The site on the DUF5991 domain-containing protein from Alloprevotella posed a problem of mixed chemistry: a binder had to cover a nonpolar patch of strands and loops while accommodating the polar and charged groups around it.

Target sequence: MNKKKTLGFKVKDASWQGTYEYYLQASELPPVFVGYTLDIKRNSCIFEGNGQMVTFRILCAVKNESENELTLVYGRSLSEMNSLSQSLQRSPSLVKLYRHNGKYYLQSPCIVDKKGRANVKVACEKLKASN

Starting minibinder, 86 residues: NEESEEEEEIARNFEKAYPIVIAKAREVIKERKEAGVLDPYDILDIVQRRVIEVGTAYGLPYLAIGLLFLKSVHEAGLLIEEAKNQ

Modelled complex:
């Protein structure tokens, strides 16, 4: 008997709450930037990319929450155009947030590092929690 | 499974598209440098148009075209720096 997978939007540990930012300068000549944010609230996790040719805003469901790792999956697009393919919408991990010794990292197939590599850990900055 | 197969196909097509975009960037950067009119913003526009054209031809989904663009402008920027430092 297969149990139906049920995912909610609640983040149980309030210490995760806050806005996490990763800014990428993809090119210096000319300057090309993209900003990635993950905004964690008690019942809302919004994953966003915003830059030239890179735009998405996704309400995420919580798949797994541990002391040092938060795994989020696609819930629904908050943009008129959903930028994510079917495979990303069904991914077991759309974005992971890690914490270790006061440092935070993001990992997502939607995030690239400064060498153009997707789905690798990138250091990010946690801003103070918002309500 | 279908999600794994779709992801692998997107990855294969991305890998095919990328060198095509970079070859165009390299060609145009060389031509513009030789003509004395190398402008990074013109190169960016050409790269963007080529990314859309090739990415669409290879059936890349919208976000994958965006990621192809970011990877391509990174490399094109390095090529422009190299060309300006000769």
């Amino acid at each position: 008997m297969n149990k139906k997978k049920t995912l909610g939007f609640k983040v149980k540990d309030a210490s995760w709450q806050g806005t996490y930012e990763y800014y990428l300068q993809a090119s210096e000549l000319p300057p090309v930037f993209v900003g990635y944010t993950l905004d964690i609230k008690r019942n809302s996790c919004i994953f966003e990319g915003n830059g030239q040719m890179v735009t998405f805003r996704i309400l995420c469901a919580v798949k797994n929450e541990s002391e040092n790792e938060l795994t989020l999956v696609y819930g629904r697009s908050l943009s008129e155009m959903n930028s994510l393919s079917q495979s990303l919408q069904r991914s077991p991990s759309l974005v992971k947030l890690y914490r270790h010794n006061g440092k935070y990292y993001l990992q997502s197939p939607c995030i690239v590092d400064k060498k153009g590599r997707a789905n690798v850990k990138v250091a990010c900055e946690k801003l103070k929690a918002s309500n | 499974n279908e999600e794994s197969e779709e992801e692998e196909e997107i990855a294969r097509n991305f890998e095919k598209a990328y060198p095509i975009v970079i070859a165009k960037a390299r060609e145009v950067i060389k031509e513009r440098k030789e003509a004395g009119v190398l402008d990074p913003y013109d190169i960016l526009d050409i790269v963007q148009r080529r990314v859309i054209e090739v990415g669409t031809a290879y059936g890349l989904p919208y976000l994958a075209i965006g990621l192809l663009f970011l990877k391509s402008v990174h490399e094109a920027g390095l090529l422009i720096e190299e060309a300006k430092n000769q």

All structures were modelled, and every outcome was a prediction drawn from them, not a measurement. At the start, the binder's third helix laid L63, L67 and L70 across the patch, while its second helix met target P30, V32 and M53. A script made each candidate by changing the incumbent, the best binder so far.

Candidate 1 combined Q48K, K71R and E81D. Q48, in helix 2, had hydrogen-bonded to target Q52; in helix 3, K71 had grazed target K115 and G116, and E81 had sat near the like-charged target E28. Predicted affinity was essentially unchanged, and the start was kept. R71 met target G116 and D81 cleared E28, perhaps offsetting the lost bond to Q52.

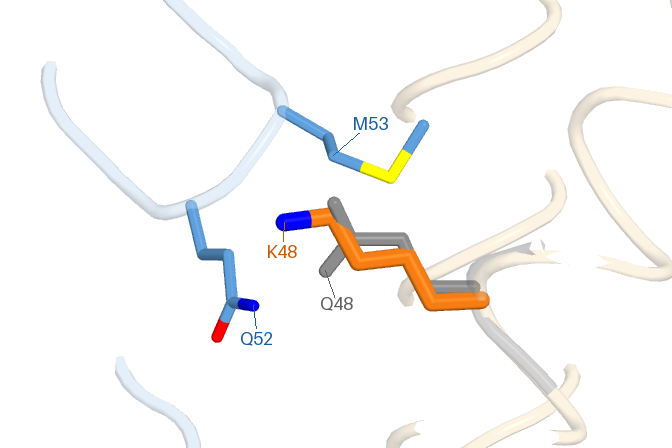
Q48K beside target Q52 and M53, with the old side chain gray, the new one orange and target residues blue. Only one of the repeated predictions is pictured each time, with dashes for its possible hydrogen bonds; the discussion ignores those that don't recur across predictions.

Candidate 2 carried E3S, G66I and V73L. E3, in helix 1, had touched target R90; in helix 3, G66 had skimmed target M53 and V54, and V73 had met target S27 and V32. It ranked worse. I66 reached target M53, but binder S3, E6 and P61 lost contacts, suggesting that added bulk shifted the binder.

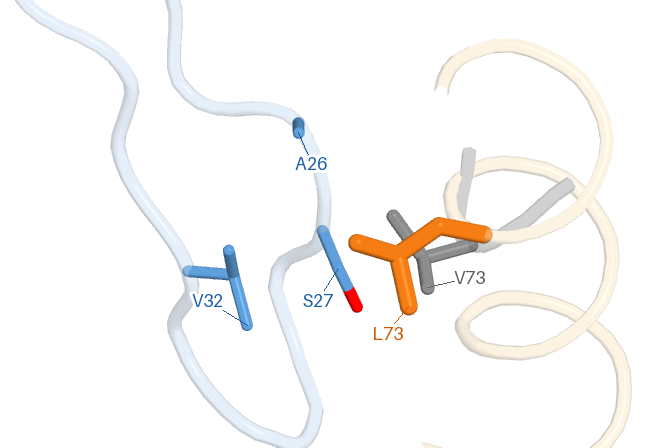
V73L with target A26, S27 and V32.

Candidate 3 introduced E6Q, Y62V and L67Y. E6 had hydrogen-bonded to the backbone of target S87, Y62 had rested against target M81 and S83, and L67 against V112. Predicted affinity decreased sharply. Q6 lost the bond and V62 lost M81; Y67 reached target A118 but may have been too large.

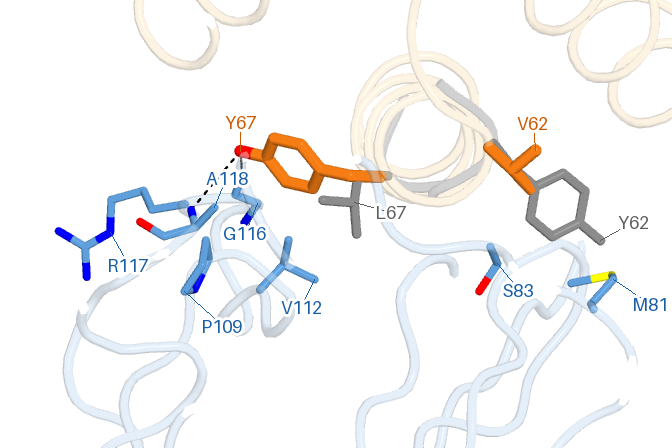
L67Y and Y62V with target M81, S83, V112 and A118.

Candidate 4 made the changes E3R, Y41R and L70M. E3 had contacted target R90, Y41 target P30, and L70 target A26, V34, V54 and V112. The predicted effect was strongly negative. The binder could not be placed reliably, so contacts offered no explanation.

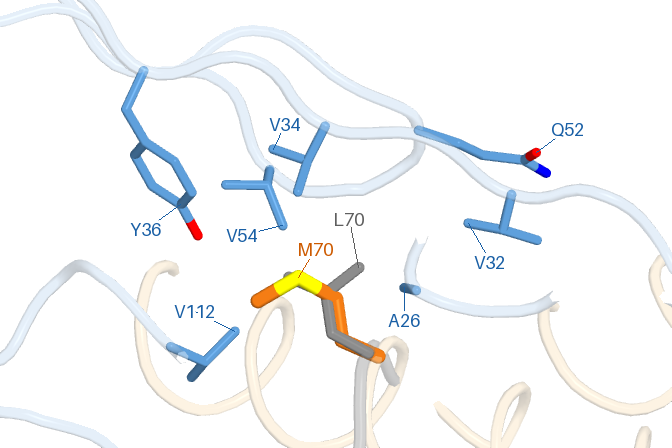
L70M among target A26, V34, V54 and V112.

Candidate 5 brought Y41I, L63M and V73Q. Y41 had lain against target P30, L63 against target F56, S83 and C110, and V73 against target S27 and V32. It ranked far worse. Its binding geometry was uncertain, and no single change could be blamed.

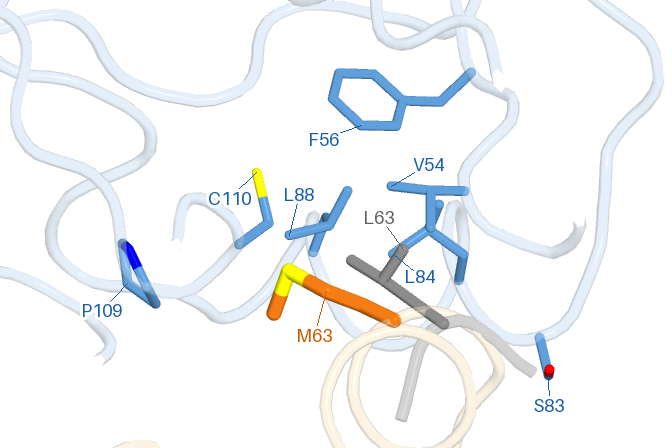
L63M near target F56, S83 and C110.

Candidate 6 altered helix 3 with L67I, F69N and L70H. L67 had touched target V112, F69 target Q52 and M53, and L70 the target's valine cluster. Predicted affinity was much lower. No dependable complex emerged; polar side chains plausibly suited this greasy surface poorly.

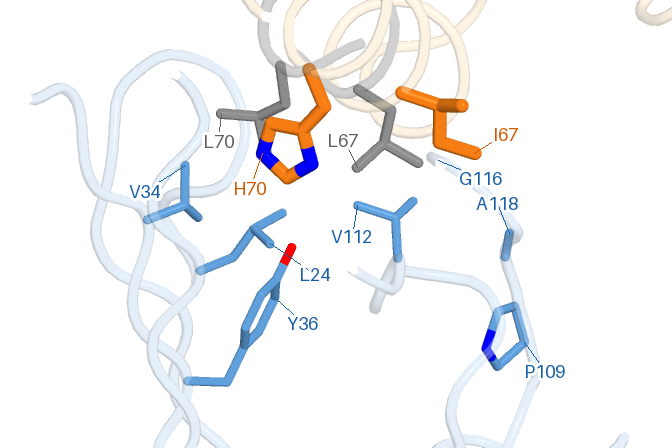
L70H and L67I with target V34, Y36 and V112.

Candidate 7 combined E2D, K71R and V73A. E2 had made no lasting contact, K71 had grazed target K115 and G116, and V73 had met target S27 and V32. It was predicted to bind more tightly and became the incumbent. R71 settled against G116, while A73 only brushed its neighbours. K71R had brought no net gain in candidate 1, so the smaller residue at 73 may have helped, though it was not tested alone.

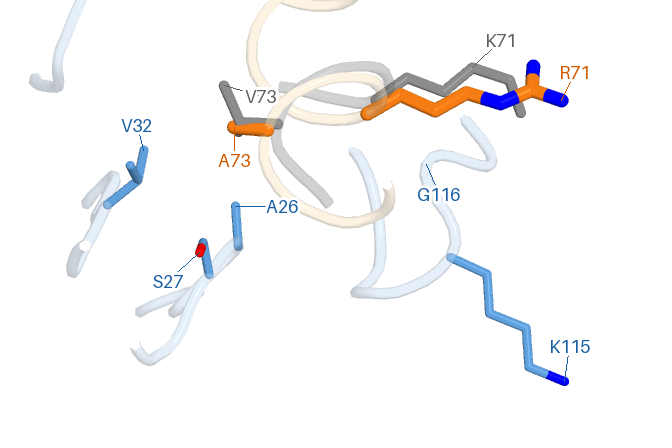
V73A and K71R with target S27, V32, K115 and G116.

Candidate 8 carried E31K, L67V and E81K. In the incumbent, L67 had leaned on target V112, while neither glutamate had held a steady contact. Predicted affinity increased, and all three changes were carried forward. K81 formed a salt bridge with target E28, V67 met target C110, and binder Y62 gained a hydrogen bond to the backbone of target T55; K31 stayed uninvolved. Complementary charge and closer seating of helix 3 may both have contributed.

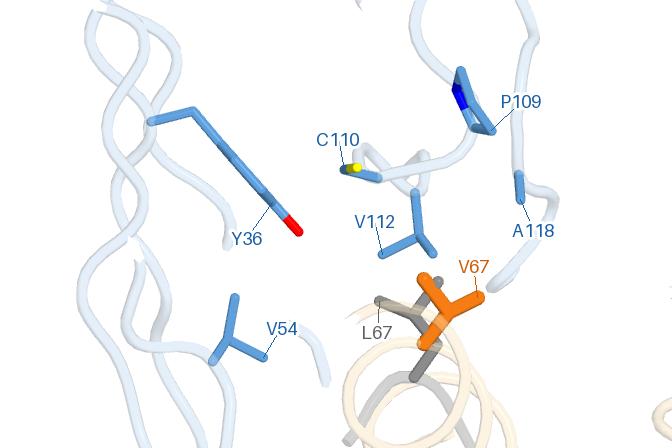
L67V beside target C110 and V112.

Candidate 9 introduced E7K, F69L and H74Q. E7 had brushed target P92, F69 had covered target Q52 and M53, and H74 had touched target K115 and hydrogen-bonded to the backbone of target A26. It was predicted to bind far more weakly. Without a trustworthy placement, the cost of removing either ring remained unclear.

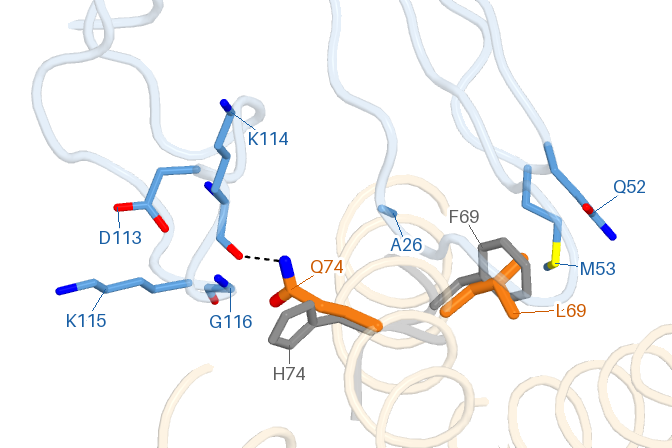
H74Q and F69L with target A26, Q52, M53 and K115.

Candidate 10 comprised E6W, G66L and V67I. E6 had formed a salt bridge with target R90, G66 had skimmed target M53 and V54, and V67 had met target C110. The predicted effect was negative. W6 lost the bridge, and although L66 and I67 found new nonpolar contacts, binder Y62 left target T55 and L63 left target F56. The bulk probably displaced the start of helix 3.

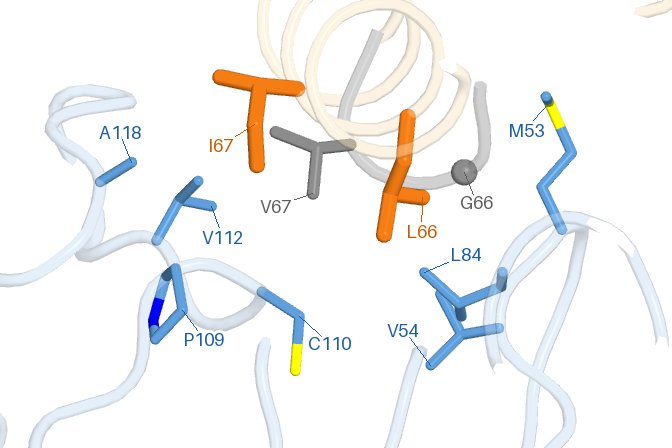
V67I and G66L with target M53, V54, C110 and V112.

Candidate 11 brought P61Q, L70F and K81R. Loop residue P61 had lacked a stable partner, L70 had sat among target V34, V54 and V112, and K81 had paired with target E28. Predicted affinity decreased greatly. R81 kept the bridge and F70 touched more of the target, so the contacts did not explain the drop; the rigid ring may have fitted poorly.

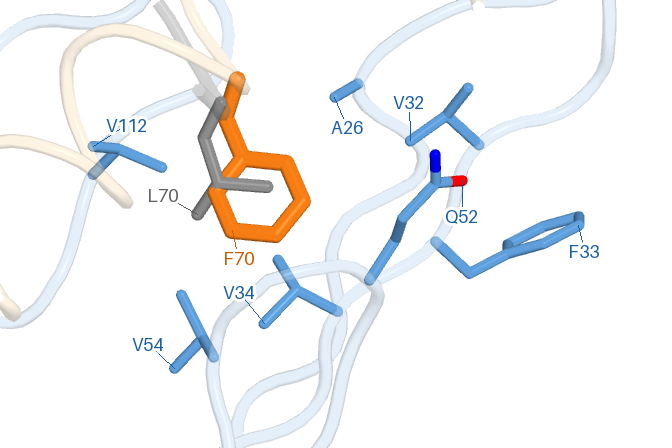
L70F among target A26, V32, V34, V54 and V112.

Candidate 12 made the changes I10S, G66W and H74A. I10 had been outside the interface, G66 near target M53 and V54, and H74 bonded to target A26. It ranked far worse. W66 reached target V34 and C110, but the hydrogen bonds to target A26 and T55 disappeared. Filling position 66 again seemed to disturb neighbouring contacts.

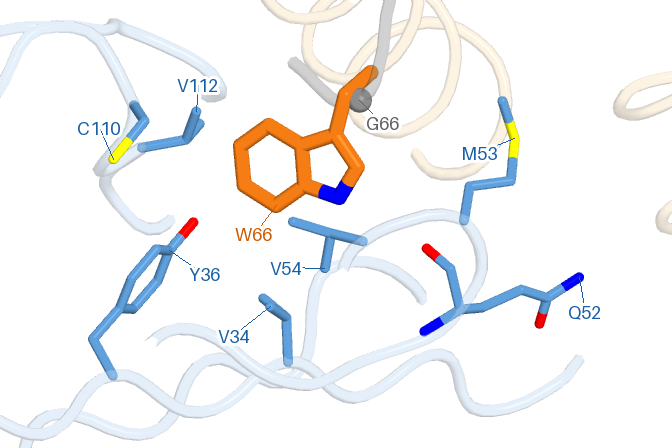
G66W with target V34, M53, V54 and C110.

Candidate 13 combined Y62F, L63Q and A73E. Y62 had bonded to target T55, L63 had nestled against target F56, L88 and C110, and the backbone of A73 had bonded to target S27. Predicted affinity was far lower. The model gave no reliable arrangement, though burying a polar amide at 63 was a plausible cost.

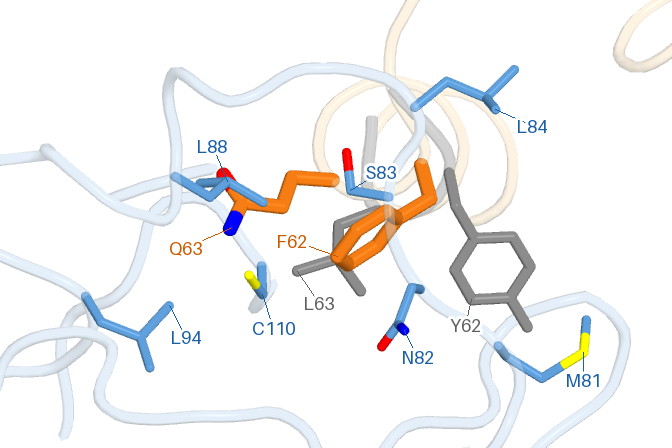
Y62F and L63Q, overlaid on the incumbent's pose, near target M81, L88 and C110.

Candidate 14 carried Y41F, Y62T and H74Q. Y41 had touched target P30, Y62 target T55 and M81, and H74 target A26 and K115. It was predicted to bind more weakly. F41 added target P31, T62 moved to target S83, and Q74 bonded to the backbone of target K114. These gains apparently did not repay the lost hydrogen bonds to target A26, S27 and T55.

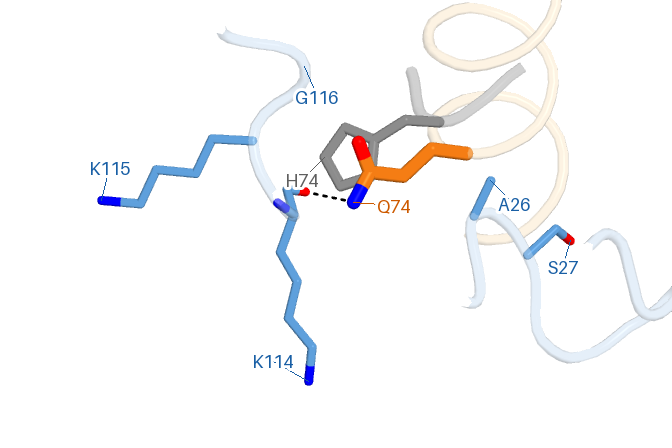
H74Q with target A26, S27, K114 and K115.

Candidate 15 introduced E3T, L70F and A73L. E3 had been unengaged, L70 had occupied the target's valine cluster, and A73 had bonded to target S27. The predicted effect was large and negative. F70 added target A26 and L73 reached target V32, but binder L44 lost V32 and Y62 lost target T55, consistent with crowding.

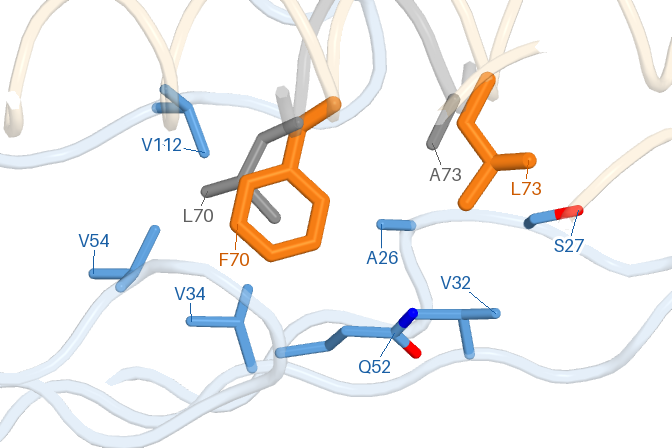
L70F and A73L with target A26, S27, V32 and V34.

Candidate 16 comprised I10T, P40I and L44Y. I10 had lacked a target partner; in helix 2, P40 had rested on target L29 and P30, and L44 on target P30 and V32. It ranked much worse. I40 lost P30, while Y44 kept the leucine's partners. So small a difference explained little, and effects on the binder's own fold were possible.

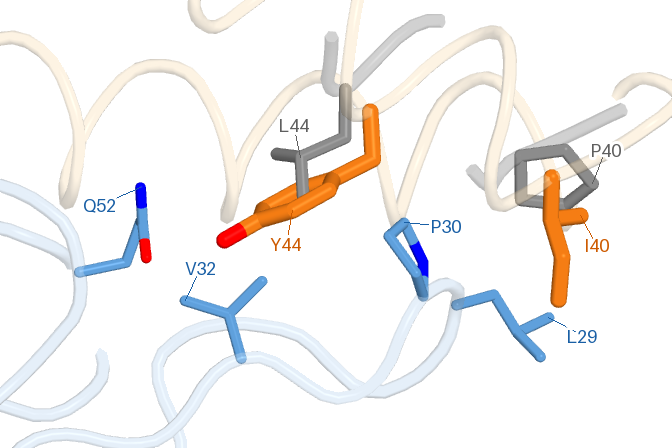
L44Y and P40I with target L29, P30 and V32.

Candidate 17 brought Y41F, L44E and I80V. Y41 had contacted target P30, L44 target P30 and V32, and I80 target L29. Predicted affinity decreased steeply. E44 hydrogen-bonded to target Q52 but left V32, and V80 fell short of L29. The new polar bond was probably a poor exchange for nonpolar cover.

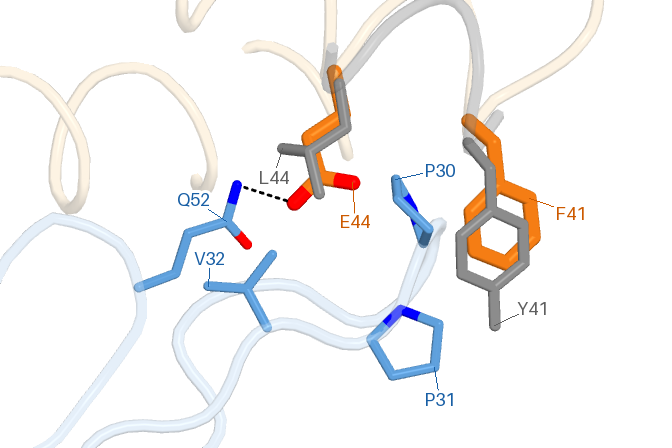
L44E and Y41F with target P30, V32 and Q52.

Candidate 18 combined E3M, E6D and Y62K. E3 had been unengaged, E6 had paired with target R90, and Y62 had met target T55 and M81. Predicted affinity held about level, and the incumbent stayed. D6 preserved the salt bridge, while K62 lost the bond to T55. That bond was perhaps dispensable, or offset by new contacts with target S91 and L84.

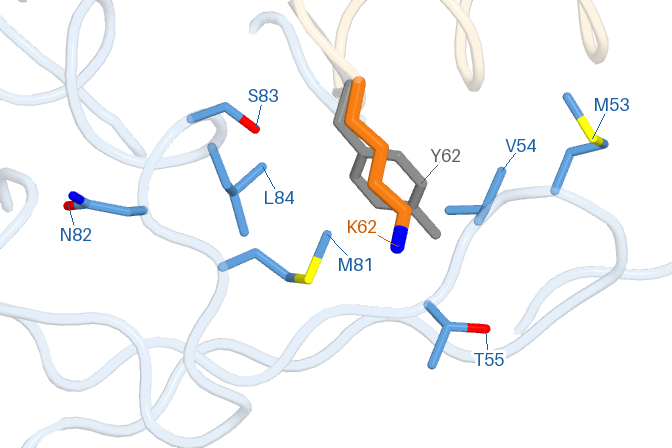
Y62K near target T55, M81 and L84.

The best design overall was candidate 8, which ranked better than the start and carried E2D, E31K, L67V, K71R, V73A and E81K.

Final sequence: NDESEEEEEIARNFEKAYPIVIAKAREVIKKRKEAGVLDPYDILDIVQRRVIEVGTAYGLPYLAIGVLFLRSAHEAGLLIKEAKNQ

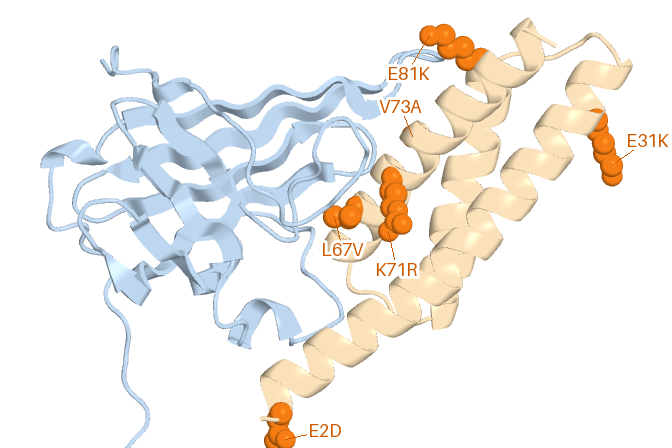
The final complex, with the target pale blue, the binder pale orange and side chains that differ from the start as orange spheres.

Because changes always came in groups, the preferences at single positions remained inferences. The predictions favored a nonpolar face on binder helix 3, with leucine at 63 against target F56 and C110, leucine at 70 among the target valines, and F69 over target M53. Around these they favored small residues: glycine at 66, valine at 67 and alanine at 73. Binder P40, L44 and I80 supplied nonpolar cover for target L29, P30 and V32. At the rim, the favored designs offered an acid at 6 for target R90, lysine at 81 for target E28, and histidine at 74 for the backbone of target A26.

The predictions disfavored bulk at 66, 67 or 73, rings at 70, and polar replacements at 44, 63 or 69. Larger side chains often touched more of this target in designs that ranked worse, so the models favored a close fit with matching charges at its edges.